The target is a bacterial isochorismatase-like domain-containing protein.

Target sequence: MGELQLDMNKTAVMAMDFQKAIVTGVSMAQERGVVRKAKVVLDAARKAGLPVVHVVLQFREGHPEVSPRNQMFSILKQMGMFVAGRDEAKIDESLGPLKGDIIVTRPRVSAFYNSDLSSILNARGVDTVVLMGISTNWVVEGTARHAADADYRVIVLEDCCAGITQEAHDASVANILSQIAEVSTSEVFLAALC

Starting nanobody, numbered sequentially along the chain: DVQLQESGGGLVQAGGSLRLSCAASGSFHNLLNMGWWRQAPGKEREFVARIDTGGETYLADSVKGRFTISIDSAENTLALQMNRLKPEDTAVYYCFAFSYLIYWGQGTQVTVSS

Folding the sequences together gives this model.
């Protein structure tokens, strides 16, 4: 399966957690050049008229979105991490956002959970989501699972993703994403935009 | 994996100062943040200070104005300067690194006598 067929009227591209602290703090992302590859994909998607959605992890000052019962997110609150407007939370400047791009804030692992993503995708008639992001085994997998449960066609551009480690990335792709999504590459996606 | 080794703990009189150091070894990647947590006897571990990848520092309210955090990225070391120490600062201090998971050092004891 070397070719990908897309309905340009029903497909959106999602760049998830390409935020400055995450991009610089995840060595696999640097080693694979995922930001550079994501830029090529987003530029082509915009030219083709596909919606571009940036998904970001961020919180209001004081983290009112965070429950002390949540193990992972309560640590972020205690440390005061990812407050909106701080440099660590900003999208990598090479990716945008550009005019027309959409920004979705996620308070949990999935881009869909307690966000306006579903409303945005539905308003645009989207039934197919193309996922890229950091980390493969967290926001990408979590979002892919949610999208699959919601009957979206899910495409993951594996070469535009990075896990916490290579091992975590490979396990997520092999064990989960390959079961619920079409695992593809930036090169194949670009070719589909003809 | 990041391996973290603390040093600089000890016994000090109230009002005194200590400087803790943390050396990072092994694979020094996946570091969104580095910092310090502490655990006092009979209490849960609590956040003390961190420094992000942009060099911005964040301190818990209980230590603001008394503690300073810094990092030497060339030597992969993290320092916590603790001034005007109080008996309530007595705890095991843990170095940590955050990359979606928290990596902990073994801890170093700080004891502040009255």
């Amino acid at each position: 399966m070397g070719e990908l067929q897309l309905d340009m009227n029903k497909t959106a591209v999602m760049a998830m957690d390409f935020q400055k602290a995450i991009v610089t703090g995840v060595s696999m992302a640097q080693e694979r050049g995922v930001v550079r590859k994501a830029k090529v994909v987003l530029d082509a998607a915009r030219k083709a008229g596909l919606p571009v959605v940036h998904v970001v992890l961020q919180f209001r000052e004081g983290h009112p979105e965070v429950s002390p019962r949540n193990q992972m997110f309560s640590i972020l609150k205690q440390m005061g991490m990812f407050v909106a407007g701080r440099d660590e939370a900003k999208i990598d400047e090479s990716l945008g956002p550009l005019k027309g791009d959409i920004i979705v804030t996620r308070p949990r692992v999935s881009a869909f959970y307690n966000s306006d993503l579903s409303s945005i995708l539905n308003a645009r008639g989207v039934d197919t989501v193309v996922l890229m992001g950091i980390s493969t085994n967290w926001v990408v997998e979590g979002t892919a699972r949610h999208a699959a449960d919601a009957d979206y066609r899910v495409i993951v551009l594996e070469d535009c993703c990075a896990g916490i480690t290579q091992e975590a990335h490979d396990a997520s792709v092999a064990n989960i994403l390959s079961q619920i999504a079409e695992v593809s590459t930036s090169e194949v996606f670009l070719a589909a935009l003809c | 994996d990041v391996q973290l080794q603390e040093s600089g703990g000890g016994l000090v009189q109230a009002g005194g100062s200590l400087r803790l150091s943390c050396a990072a070894s092994g694979s020094f990647h996946n570091l969104l943040n580095m910092g310090w947590w502490r655990q006092a006897p009979g209490k849960e571990r609590e956040f003390v200070a961190r420094i992000d990848t942009g060099g911005e520092t964040y301190l818990a309210d209980s230590v603001k104005g008394r503690f300073t955090i810094s990092i030497d990225s060339a030597e992969n070391t993290l320092a916590l300067q603790m001034n005007r120490l109080k008996p309530e600062d007595t705890a095991v201090y843990y170095c940590f690194a955050f990359s979606y998971l928290i990596y902990w050092g073994q801890g170093t004891q700080v004891t502040v006598s009255s």

All structures and binding outcomes here are computer predictions, not measurements.

The first variant changes L to F at position 31, R to M at 50 and D to G at 52. Computed binding goes down sharply. In the starting nanobody, R50 of CDR2 hydrogen-bonds to the backbone of target M79 and G80, lies against M79 and M81, and forms a salt bridge with E88. Methionine cannot supply those polar interactions, a likely cost, although the variant yields no reliable pose and the three replacements cannot be separated.

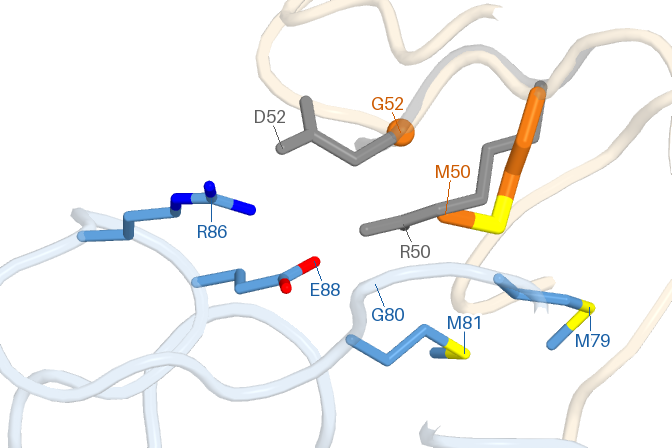
R to M at 50 and D to G at 52, overlaid on the earlier pose near target M79, G80 and E88, with old side chains gray, new ones orange and target residues blue. Each close-up shows one of several predicted models, with close polar atoms joined by dashes; some don't hold up in repeat predictions, and the text doesn't count them.

Replacing Y with A at position 58, F with L at 96 and Y with K at 100 is strongly disfavored by the calculation. The original rings meet target R86, M79 and the I22/S135/I164 patch, respectively, and Y100 also hydrogen-bonds to the backbone of target I134. No dependable pose emerges, but losing so much aromatic surface is a plausible cause. The starting design remains the incumbent.

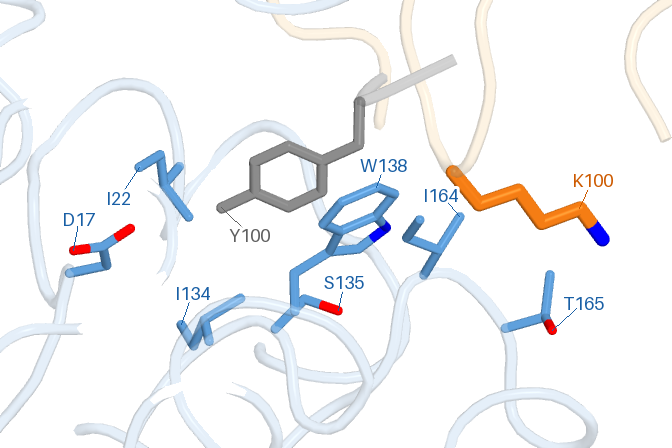
Y to K at 100, overlaid on the earlier pose near target I22, I134, S135 and I164.

The next variant, D to Y at position 52 with Y to T at 58, is predicted to impair binding severely. It removes an acid near target E88, and the new tyrosine takes over the contact with R86 that threonine cannot hold. However, framework F47 leaves target Q78 and M79, and binder R50 stops packing against M79. Moving the ring along CDR2 seems to unsettle its neighbors.

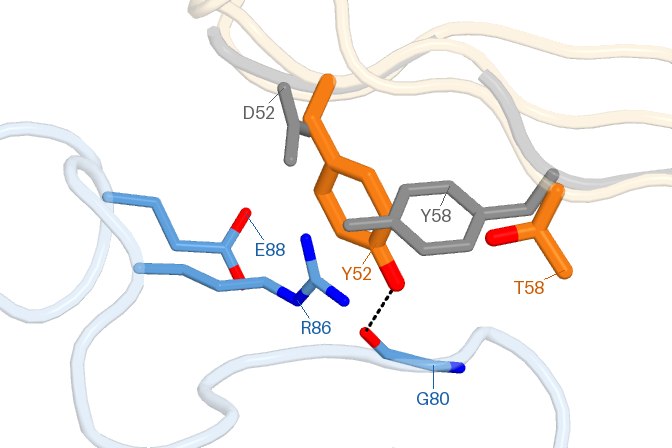
D to Y at 52 and Y to T at 58 near target R86 and E88, with the old binder overlaid on the new pose.

With N to D at position 30, computed binding goes up, and this variant becomes the incumbent. The asparagine in CDR1 only grazes target G25 and V26, and the aspartate has no consistent partner, so its contacts do not explain the gain.

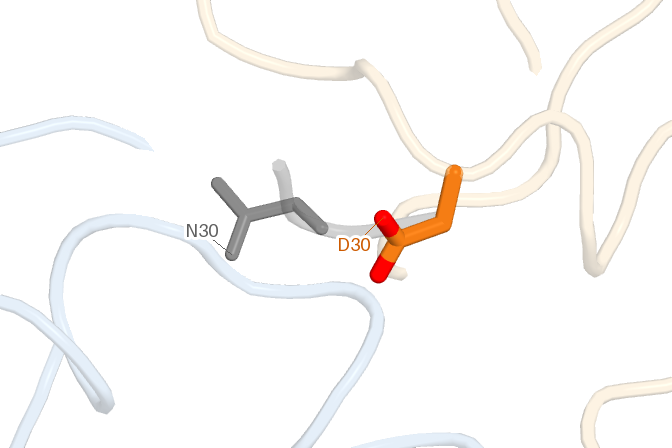
N to D at 30, with the old binder overlaid on the new pose and no target residue close enough to show.

Changing S to N at position 99 lowers computed binding greatly. The CDR3 serine hydrogen-bonds to the backbone of target G25, whereas asparagine merely brushes I164. On either side, binder F98 loses target F82 while gaining M79, and Y100 loses its packing against I134. The cost may therefore lie in a disturbed loop as much as in the missing bond.

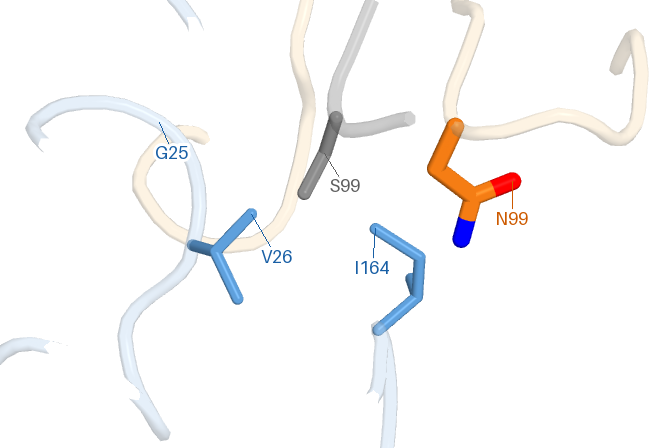
S to N at 99, beside target G25, V26 and I164.

A variant with S to Q at position 99, Y to H at 100 and L to M at 101 is disfavored by the calculation. Glutamine keeps the bond to target G25, and methionine meets I164 as leucine does. The clearest loss is at 100. The incumbent's tyrosine hydrogen-bonds to target D17 and R106 and nestles among I22, V26, I134, S135, W138 and I164, while histidine retains only I22 and I164. The smaller ring probably underfills this site.

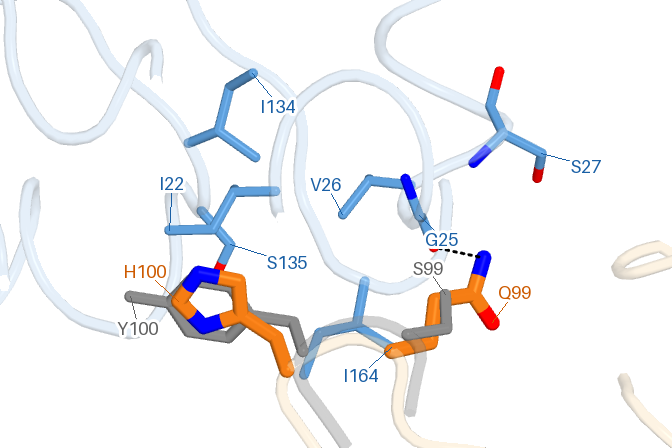
Y to H at 100 and S to Q at 99, near target I22, G25, I134 and I164.

I to M at position 102 leaves computed binding essentially unchanged, and the incumbent stays. This CDR3 side chain trades target I75 for M79, apparently an even exchange of hydrophobic partners.

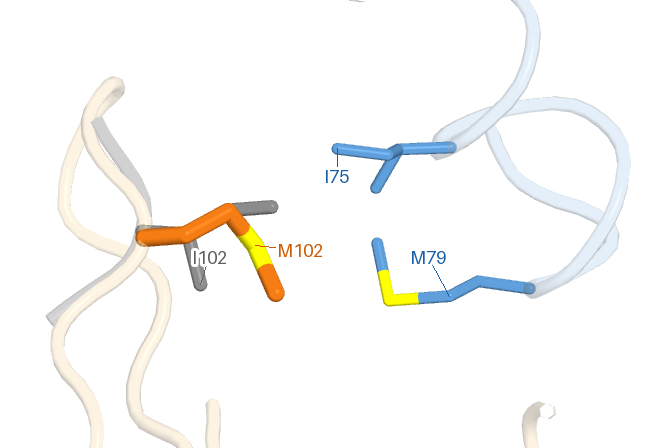
I to M at 102, beside target I75 and M79.

Together, T to S at position 53 and G to L at 54 are predicted to improve binding, and both are carried forward. Threonine rests against target A21, whereas serine hydrogen-bonds to its backbone and touches T24. Leucine reaches target K20, A21, T24 and D87, where glycine has no lasting contact. The pose shifts, costing binder S99 its bond to G25 and Y100 its contact with I22. The new grip of CDR2 on the target's helices seems to outweigh those losses.

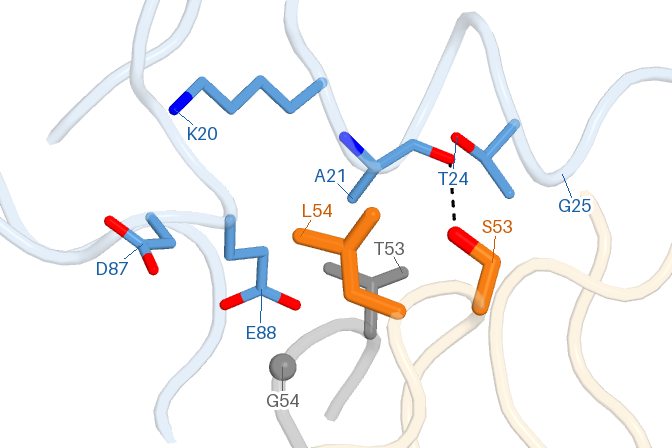
T to S at 53 and G to L at 54, near target K20, A21, T24 and D87.

Computed binding goes down with H to D at position 29 and N to D at 33. Either residue at 29 only skims the target. At 33, aspartate keeps the contact with target M79 and adds M81, but it sets a negative charge near E88. Repulsion, along with the cost of placing a charge against methionines, may account for the decline.

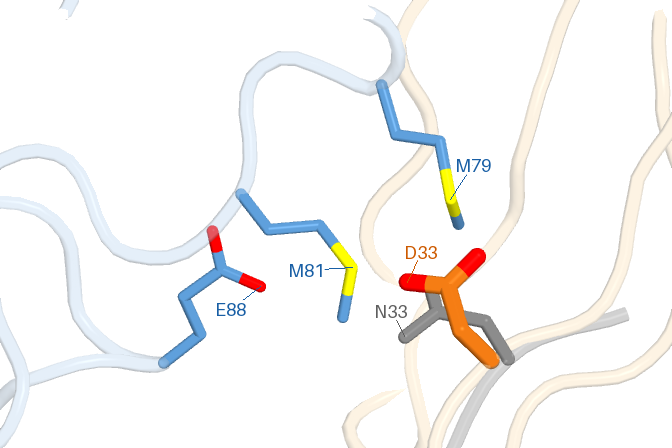
N to D at 33, near target M79, M81 and E88.

The calculation is indifferent to the combination of L to W at position 31, S to A at 53 and S to T at 99, which is not retained. Tryptophan, like leucine, hardly reaches target G25. Alanine gives up the hydrogen bond to A21 but still fits against A21 and T24, while threonine makes firmer contact with I164. A small loss and a small gain may cancel.

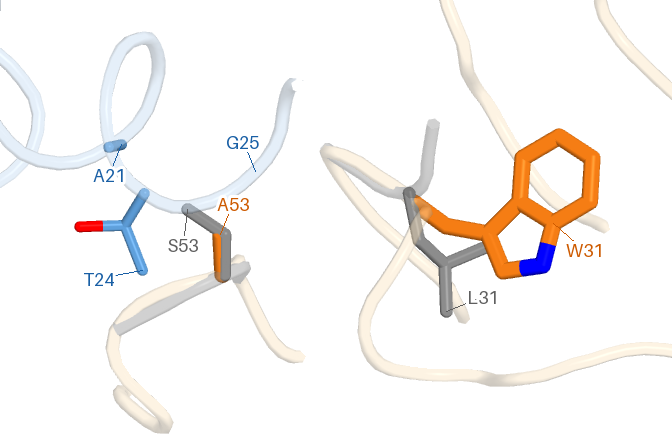
S to A at 53 and L to W at 31, near target A21, T24 and G25.

Replacing L with R at position 101 makes no appreciable difference to computed binding, so leucine stays. Neither side chain engages the target consistently in this pose, which probably explains the tolerance for a charge.

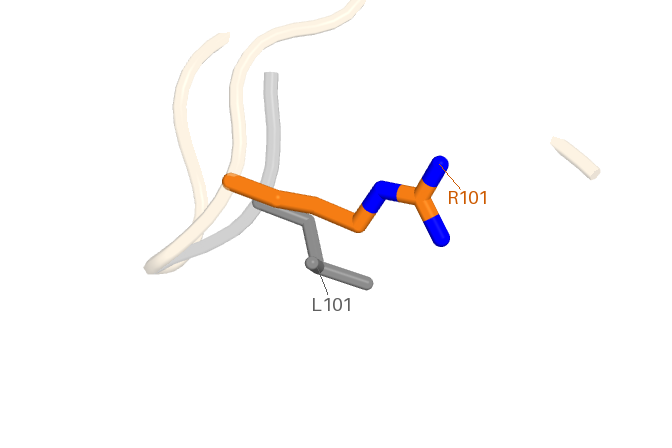
L to R at 101, with no target residue close enough to show.

N to Y at position 33, F to L at 96 and F to L at 98 together bring a large drop in computed binding. The tyrosine gains target M81, F82 and a hydrogen bond to E88, and L96 still meets M79. But L98 loses the hold that phenylalanine has on target L76 and M81, while binder R50 leaves M81 and Y100 leaves S135 and W138. The added CDR1 contacts apparently cannot compensate for a loosened CDR3.

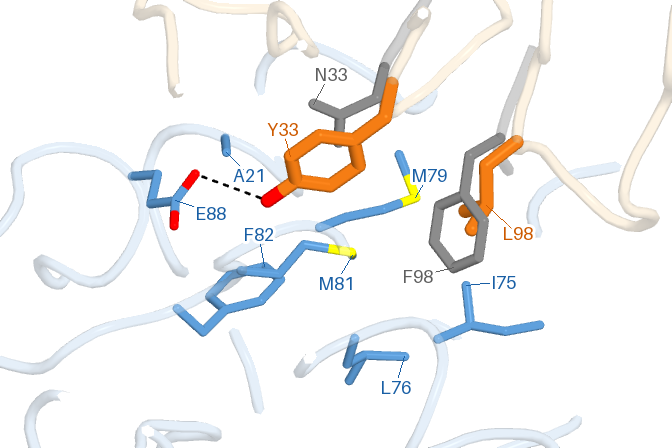
N to Y at 33 and F to L at 98, near target L76, M79, M81 and E88.

The calculation heavily disfavors R to Y at position 50 with L to F at 54 and Y to H at 58. Tyrosine still lies against target M79 and M81 but lacks arginine's backbone hydrogen bonds and its salt bridge to E88. Phenylalanine meets E88 instead of the patch around A21, histidine loses R86, and the pose shifts. The result suggests that packing alone cannot replace R50, though the other replacements may share the cost.

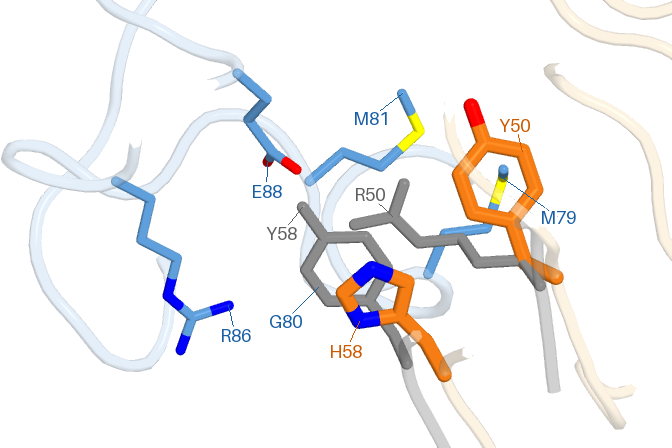
R to Y at 50 and Y to H at 58, near target M79, G80, R86 and E88.

L to M at position 54 with F to Y at 96 is predicted to impair binding. Methionine keeps leucine's partners and adds target E88, and tyrosine stays on M79, although binder N33 loses that residue. These contacts explain little. A more flexible chain at 54 or a hydroxyl in hydrophobic surroundings at 96 could be responsible.

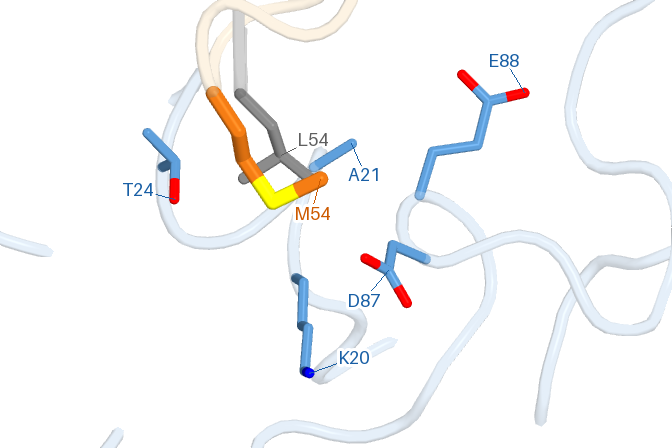
L to M at 54, among target K20, A21, T24, D87 and E88.

When S becomes G at position 53 and Y becomes F at 58, computed binding falls. Glycine hydrogen-bonds through its backbone to target T24 in place of serine's bond to A21, and binder L32 loses G25. Phenylalanine preserves the contact with R86. Since alanine at 53 appears tolerable, the cost may come from having no side chain there, or from the missing hydroxyl at 58.

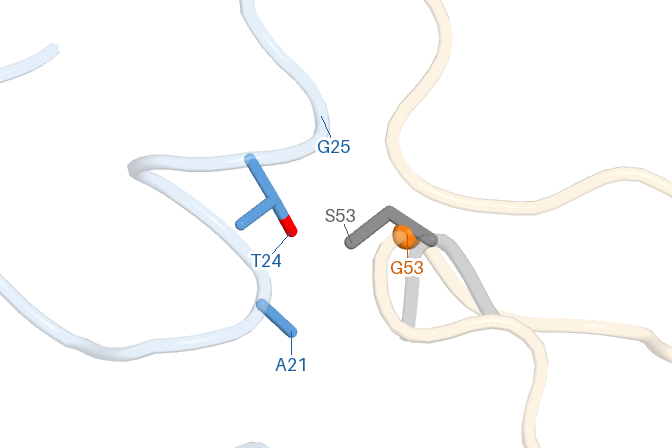
S to G at 53, beside target A21, T24 and G25.

A variant with L to F at position 31, F to W at 98 and I to M at 102 is favored by the calculation and becomes the incumbent. Tryptophan keeps target L76 and M81 and adds M79, while methionine now spans both I75 and M79. Binder N33 and R50 give up packing against M79, and F31 has no stable partner. Because M102 alone is neutral in an earlier incumbent, the larger ring is a plausible source of the gain, but no variant isolates it.

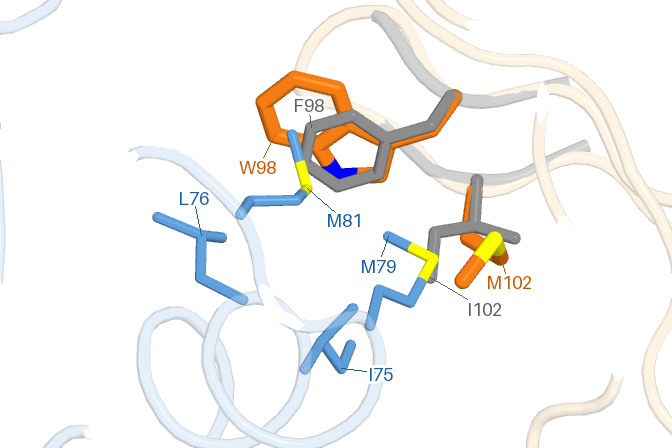
F to W at 98 and I to M at 102, against target I75, L76, M79 and M81.

This incumbent is the best design overall, with a confidently modelled interface and far better computed binding than the start. It carries D30, F31, S53, L54, W98 and M102, and in this model D30 hydrogen-bonds to target S27.

Final nanobody: DVQLQESGGGLVQAGGSLRLSCAASGSFHDFLNMGWWRQAPGKEREFVARIDSLGETYLADSVKGRFTISIDSAENTLALQMNRLKPEDTAVYYCFAWSYLMYWGQGTQVTVSS

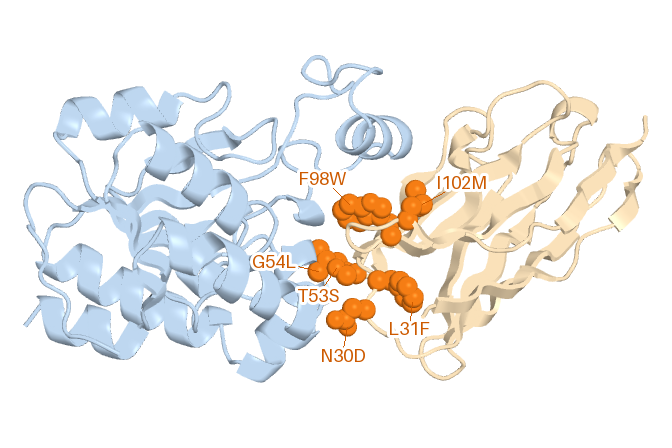
The whole final complex, with the target pale blue, the binder pale orange and side chains that differ from the start as orange spheres.

Against this target, the predictions favor broad hydrophobic coverage of the patch from I75 to M81, centered on M79. The binder supplies it with framework W37 and F47, phenylalanine at 96, a large aromatic at 98 and methionine or isoleucine at 102. They also favor arginine at 50 for the target's M79–G80 backbone and E88, tyrosine at 58 against R86, and tyrosine at 100 against S135, W138 and I164. Near target A21 and T24, the preferred pairing is a small side chain at 53 with leucine at 54. Aspartate is favored at 30, while 31 and 101 appear tolerant.

The calculation argues against asparagine at 99. With less certainty, since these replacements come in combination, it also argues against removing R50, shrinking the rings at 58, 98 or 100, placing glycine at 53, and adding an acid at 33 near target E88.